Side-chain replacements in an antibody Fv against the ribonuclease P protein

The target is the protein component of ribonuclease P from the Terrabacteria group.

Target sequence: MKKRFRLRRHSEFQPAMSGQRFHSGRALVGFAVPGSTAENRVGVAMSKQIKGAVQRNRARRRLREVARNCFLGPDSPLHRVGIRYDVVLIARRRALEMSFAELKAEASLAALRLAHMNATIQPTNRL

Starting Fv, numbered sequentially along each chain: VH: EVQLVQSGAEVKKPGSSVKVSCKASGGTDDIQIYSWVRQAPGQGLEWMGGILNLIDSANYAQKFQGRVTITADESTSTAYMELSSLRSEDTAVYYCARISDGSHGRYIDSWGQGTLVTVSS VL: NFMLTQPHSVSESPGKTVTISCTRSSGSIGSSFVYWYQQRPGSAPTTVIYRNRNRPSGVPDRFSGSIDSSSNSASLTISGLKTEDEADYYCQSFDSSVAAYVFGGGTKLTVL

Folding the sequences together gives this model.
Amino acid sequence: MKKRFRLRRHSEFQPAMSGQRFHSGRALVGFAVPGSTAENRVGVAMSKQIKGAVQRNRARRRLREVARNCFLGPDSPLHRVGIRYDVVLIARRRALEMSFAELKAEASLAALRLAHMNATIQPTNRL
Amino acid sequence: EVQLVQSGAEVKKPGSSVKVSCKASGGTDDIQIYSWVRQAPGQGLEWMGGILNLIDSANYAQKFQGRVTITADESTSTAYMELSSLRSEDTAVYYCARISDGSHGRYIDSWGQGTLVTVSS
Amino acid sequence: NFMLTQPHSVSESPGKTVTISCTRSSGSIGSSFVYWYQQRPGSAPTTVIYRNRNRPSGVPDRFSGSIDSSSNSASLTISGLKTEDEADYYCQSFDSSVAAYVFGGGTKLTVL
């Protein structure tokens, strides 16, 4: 995932985590806020239930891959929304226990929820 | 509806620490976001910090950075705030608060009853 | 970092309307949502307005919130004042640059 599409710093994560929780599923939790750039950006975090550097790094890699495919990639429903988002995806323990296909299916559903939910709840703010 | 019950009043000496607990009951949301707010006698509300329990991510007001530690225990639905190096100006009522994180966005939807901490010689 | 400024006190008679202002010192009031809390003497605060203008369940519709971009302020309006409305009122917003909650100084409402 290219650096321009990542949330990397605490100062970038915290605003997004203070925004709308658009998804809470078996493997993923998602928070989003209207972004400060022209691009959708995704940061990843891991539940404290995921212990040890090896497992946390594996979860991070899996989440970055679904973020790339489902939130940033050309088929993402977010490209049809009139604004861009800063998104935080949080891995639950089950993100390590699912097949990648199952994880990607949940991530795809989460992206769709963000695209639809914000069309009705969070109007564009141009003040 | 979430109910928040805090630990009882405490009297402390300057230089010591206090740890206030906040037990949540009720509610159906497994994503728990707690905030701690204090109020000195005759004064306004002052935010101290908060925690998202899922990732153990705590954030503190700059004024309290280095003296406050906020934690949460998912298994007991209890949040804790510990304030160290107490001074007389830390005499206040300490409130825990639960932040709603649903389709209506974030706001404080429940407040604990408050815990009076008195710091005196 | 910004501050929220409220009048120290306001008073009005039962049945009348009062407006409590909340002025943001820097940056736009519209860049973050504004929340309002009521605190009666000896009690914990309760939320009366969230996200600028919405009422939690159980809050009467005589409580309303508004935003004024020109004065960079939010307002809490209480119509049909009742004696039980006598309380301290706090506005609150969020400073996304430091991920911190910011409270106004509070306003004591007296109902005479």

All structures and changes in binding described here are computed predictions, not laboratory measurements.

The first step combines heavy D101T + heavy R106Y + light F94Y. At the start, heavy Asp101 lies against target Arg21 and makes a backbone hydrogen bond to it. Heavy Arg106 bonds to the backbone of target Met17 and, like light Phe94, touches target Ser18. The predicted verdict is greatly improved binding, and this variant becomes the template, the best design so far, on which further replacements are made.

In the new, shifted pose, heavy Thr101 rests on target Arg21 and Phe31. Heavy Tyr106 bonds to the backbone of target Ala16 and lies against Ala16, Gly19, Gln20 and Phe31 (residues without a chain label are the target's). Light Tyr94 covers Gln14, Met17 and Ser18, while heavy Ile33 reaches Ala16 and heavy Trp47 reaches Met17. Uncharged side chains probably suit this partly nonpolar surface, but the step cannot apportion the credit.

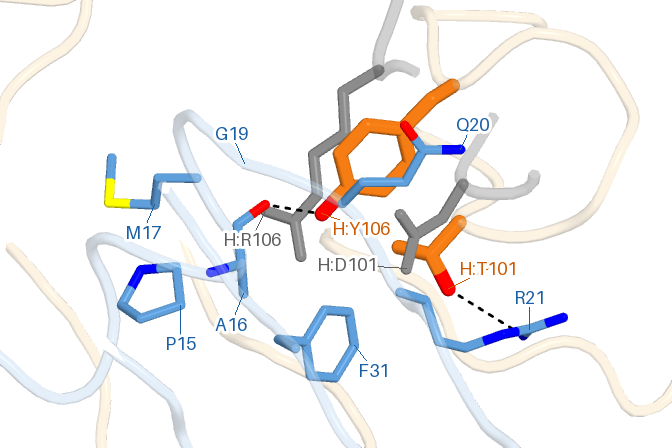
Heavy R106Y and D101T, with old side chains gray and new ones orange, beside target residues in blue, including Ala16, Arg21 and Phe31. Here and below, any dashes link polar atoms that lie close in one sampled model; a bond that most other predictions lack is treated as absent in the text.

The second step is heavy L54E. The leucine contacts Val29, Ser47 and Ile90, and its backbone pairs with that of Lys48. The modelled interaction loses much of its strength against the template. The glutamate keeps the backbone pairing and bonds to Ser47, but leaves Val29 and Ile90 as the pose moves. A carboxylate is probably a poor partner for those two hydrocarbon side chains.

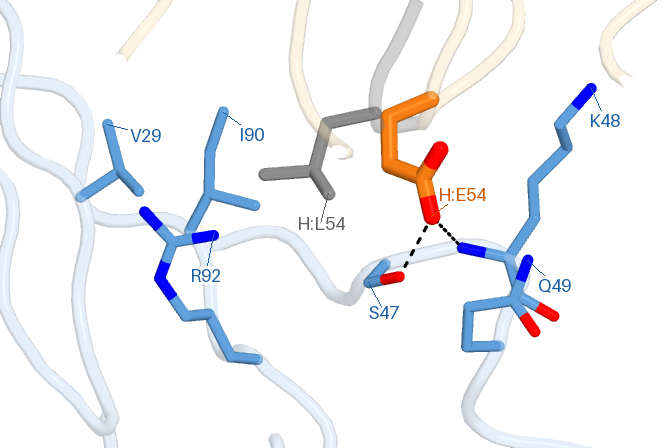
Heavy L54E with target Val29, Ser47, Lys48 and Ile90.

Light R53S replaces an arginine that sits near the like charge of Arg126. In comparison to the template, the variant shows essentially no change in predicted affinity, and it is not kept. The serine has no lasting contact, and heavy Asp29 gains a salt bridge to Arg21. Any repulsion between the arginines seems to cost little.

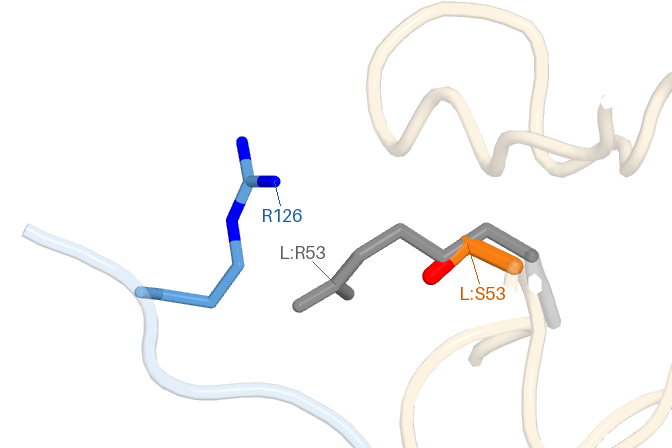
Light R53S with target Arg126.

Next comes heavy Y106F + light G30A + light Y101K. Heavy Tyr106 and light Tyr101 bond to the backbones of Ala16 and Met17, respectively, and light Gly30 grazes Pro123 and Thr124. Computed binding is likely far worse than that of the template. The binder repositions, with heavy Phe106 on Phe22, light Ala30 out of steady contact and light Lys101 only brushing Met17 and Ser18. Losing both tyrosine hydroxyls is a plausible cause, although no replacement is isolated.

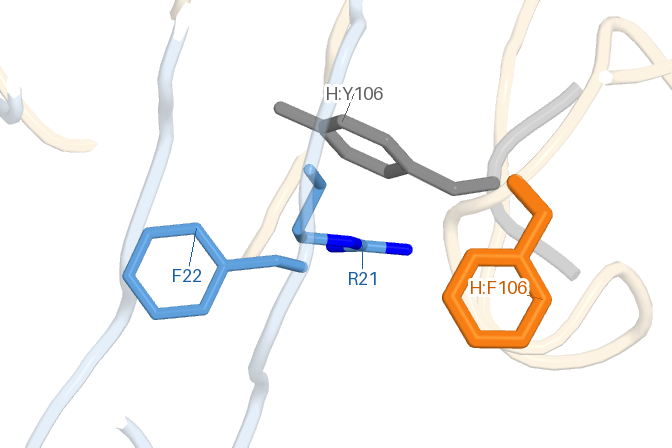
Heavy Y106F with target Arg21 and Phe22, the old binder laid onto the new pose.

Heavy S100D alters a CDR-H3 serine that has no stable contact with the target. After this replacement, the binder is predicted to hold on more tightly, and it becomes the new template. The aspartate has no stable contact either. The salt bridge from heavy Asp29 to Arg21 returns, but it did so with light R53S to no benefit, so the contacts do not explain the gain. Long-range attraction to this basic target or an effect on loop shape may contribute.

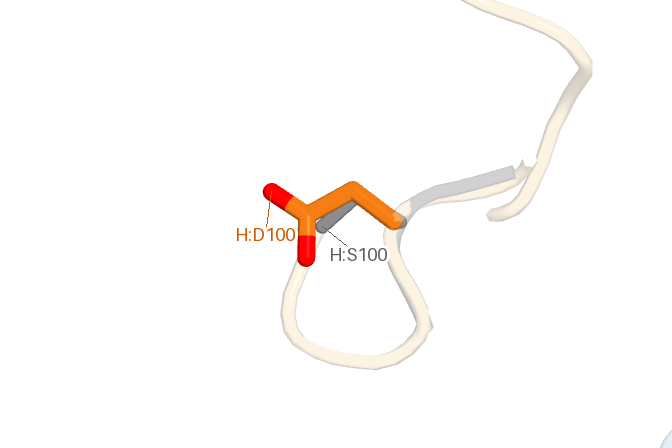
Heavy S100D, with no target residue close enough to be drawn.

Heavy H104L changes another residue in that loop with no regular target partner. Modelling suggests that the binder retains its affinity, and the template stands. The leucine only skims Gln20, probably burying too little surface to matter.

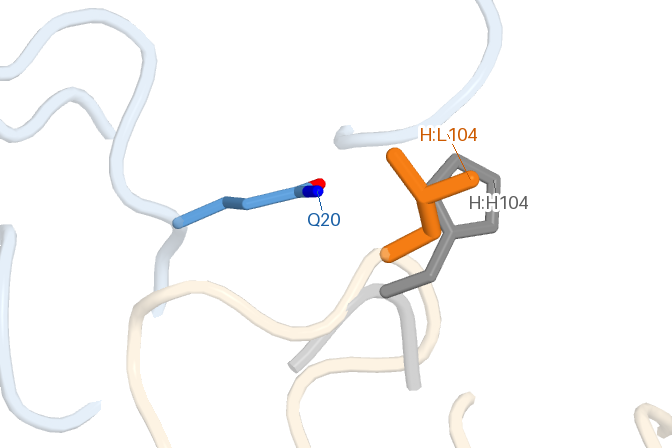
Heavy H104L with target Gln20.

Light F33T replaces a CDR-L1 ring lying on Ile121, Gln122 and Pro123. The computed verdict is about unchanged binding, and the template keeps its phenylalanine. The threonine merely grazes Asn125, and light Asn52 loses its bond to the Pro123 backbone. These contacts near the target's C-terminus apparently contribute little.

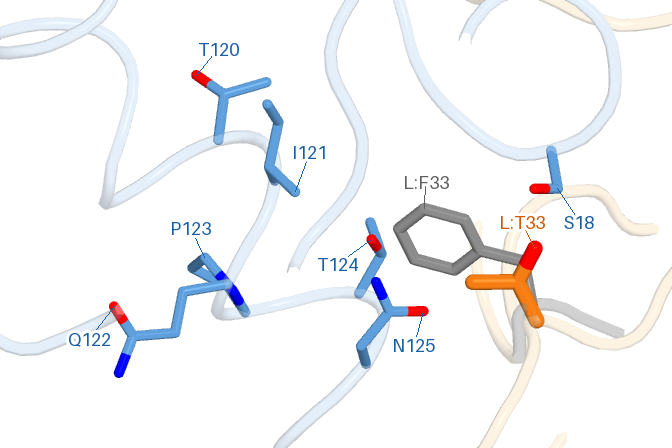
Light F33T with target Ile121, Gln122, Pro123 and Asn125.

Heavy T101D restores the starting residue where the template's threonine bonds to Arg21 and touches Phe31. The predicted interaction is much weaker than the template's. The aspartate makes a backbone hydrogen bond to Arg21 but leaves Phe31, and the altered pose parts heavy Ile33 from Ala16 and heavy Trp47 from Met17. This reversal isolates the threonine as important in the template. Despite the nearby arginine, the site seems to prefer a side chain that can both hydrogen-bond and sit against a ring.

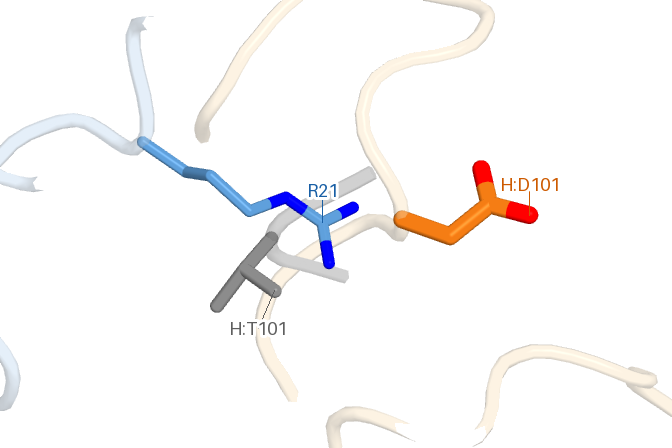
Heavy T101D with target Arg21, the old binder laid onto the new pose.

Heavy L52W enlarges a CDR-H2 residue that contacts Phe13 and Phe31. In comparison to the template, the variant shows a large loss of predicted affinity. The tryptophan meets Met17, Phe31 and Ile90, but the binder moves, and heavy Ile33, Trp47 and Leu54 lose Ala16, Met17 and Val29, respectively. The indole is probably too bulky to fit without displacing its neighbours.

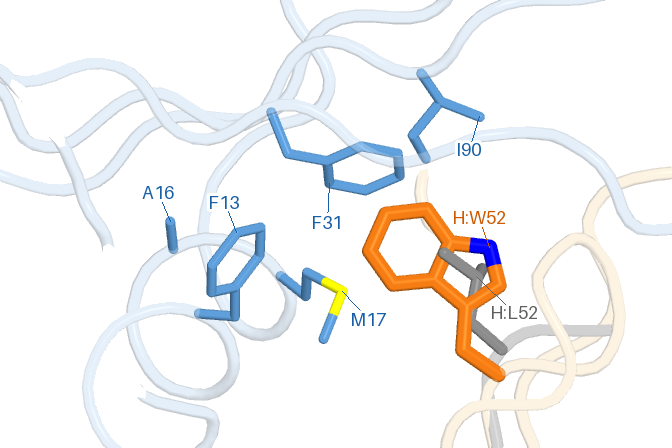
Heavy L52W with target Phe13, Met17, Phe31 and Ile90.

Light Y94F removes the hydroxyl from the CDR-L3 ring covering Gln14, Met17 and Ser18. Computed binding is likely equal to that of the template, which stays in place. Phenylalanine covers the same three residues, suggesting that this hydroxyl contributes little to the gain in the first step.

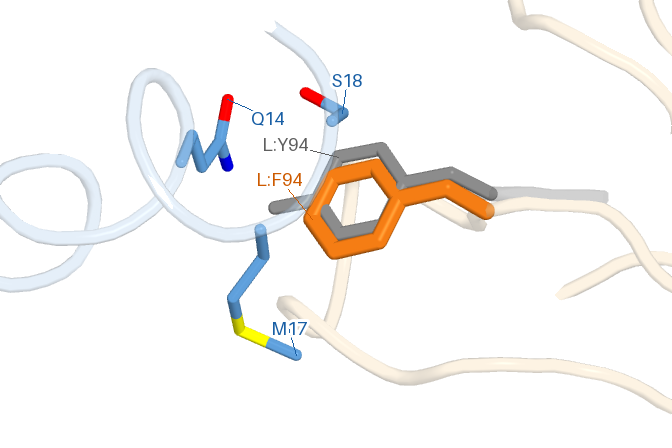
Light Y94F with target Gln14, Met17 and Ser18.

The next step is heavy I31T + L52V + S57R. The isoleucine rests on Arg21 and Val29, the leucine rests on Phe13 and Phe31, and the serine just reaches Glu12. After these replacements, the binder is expected to hold the target far more loosely than the template does. In a changed pose, heavy Thr31 keeps its partners and adds a bond to Arg21, heavy Val52 moves to Met17, and heavy Arg57 lies on His10. The shorter valine may fail to span the two rings, though the other replacements could share the blame.

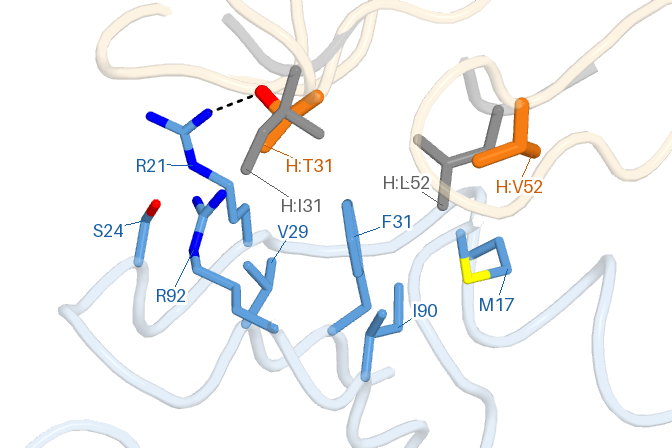
Heavy I31T and L52V with target Met17, Arg21, Val29 and Phe31.

Heavy T101D + light Y94F + light Y101W changes the threonine at Arg21 and Phe31 together with two tyrosines lying on Met17. The modelled interaction loses strength against the template. Heavy Asp101 scarcely reaches Arg21, light Phe94 keeps its partners, and light Trp101 covers Met17 and Ser18 without the tyrosine's bond to the backbone. The aspartate is the likeliest cause, given its effect alone, although the loss here is smaller.

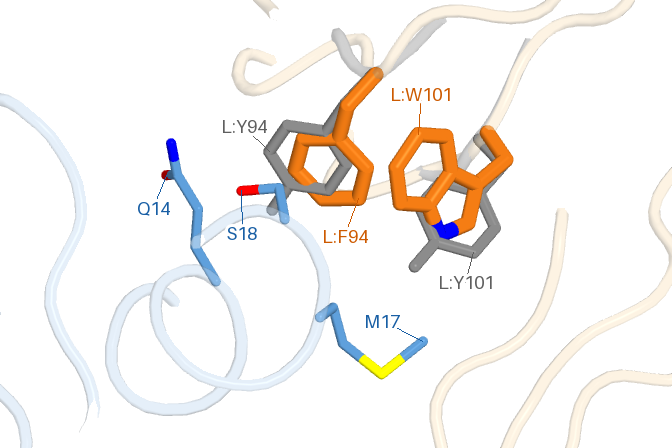
Light Y94F and Y101W with target Gln14, Met17 and Ser18.

Light S32D puts a charge where serine lightly touches Pro123. Modelling suggests that affinity stays about the same, and the replacement is not carried forward. The aspartate makes only glancing contact with Ser18 and Pro123, neither of which offers a complementary charge.

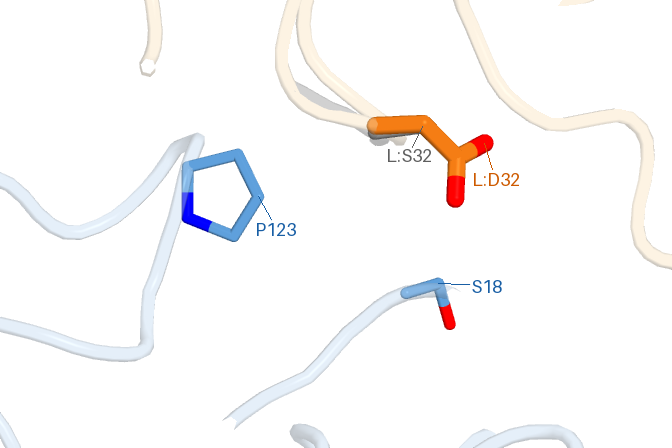
Light S32D with target Ser18 and Pro123.

In heavy G50R + heavy I51L + light R51K, both original heavy residues graze Phe13, while light Arg51 lies on Gln20 and bonds to it and to the Thr120 backbone. The predicted verdict is reduced binding relative to the template. Heavy Arg50 bonds to Gln14, heavy Leu51 has no steady partner, and light Lys51 keeps only the Gln20 bond. The pose shifts, again breaking the contacts of heavy Ile33 and Trp47. Crowding by arginine in place of glycine is one possible cause, but the three effects cannot be separated.

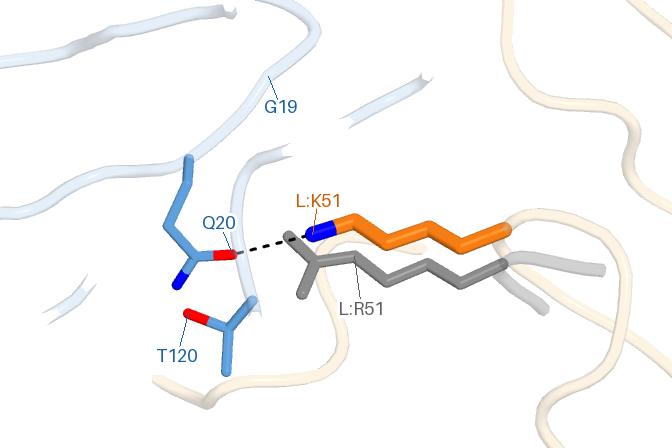
Light R51K with target Gly19, Gln20 and Thr120.

The best design overall carries heavy S100D + heavy D101T + heavy R106Y + light F94Y. Its interface is modelled with confidence, and it is predicted to bind far better than the starting Fv.

Final sequence: VH: EVQLVQSGAEVKKPGSSVKVSCKASGGTDDIQIYSWVRQAPGQGLEWMGGILNLIDSANYAQKFQGRVTITADESTSTAYMELSSLRSEDTAVYYCARIDTGSHGYYIDSWGQGTLVTVSS VL: NFMLTQPHSVSESPGKTVTISCTRSSGSIGSSFVYWYQQRPGSAPTTVIYRNRNRPSGVPDRFSGSIDSSSNSASLTISGLKTEDEADYYCQSYDSSVAAYVFGGGTKLTVL

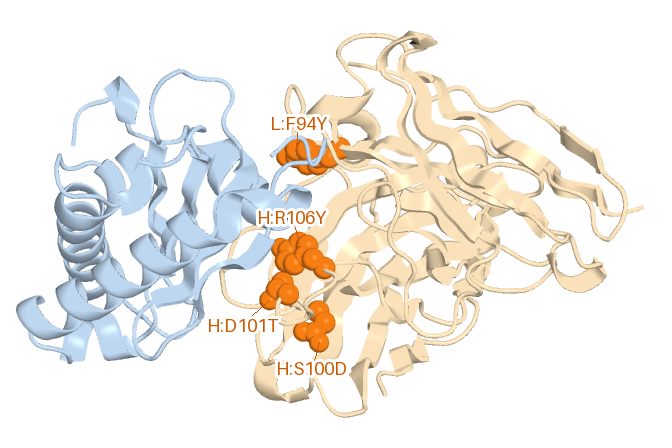
The final complex, with the target pale blue, the binder pale orange and side chains that differ from the start as orange spheres.

The predictions favor a binder that covers the target's Phe13, Ala16, Met17 and Phe31 with well-fitted, uncharged side chains. Single replacements support threonine at heavy 101, beside Arg21 and Phe31, leucine at heavy 52, against the two phenylalanines, and leucine at heavy 54, on Val29 and Ile90. Aspartate at heavy 100 helps without a steady contact. Tyrosines at heavy 106 and light 101, each bonded to the target backbone, also appear favored, though only from combined replacements. Either phenylalanine or tyrosine serves at light 94, and the changes tried at heavy 104 and light 32, 33 and 53 make little difference.

The predictions disfavor aspartate at heavy 101, glutamate at heavy 54 and tryptophan at heavy 52. Most of the weaker variants also lift heavy Ile33 and Trp47 off Ala16 and Met17, and the hydrogen bonds they gain elsewhere do not appear to compensate.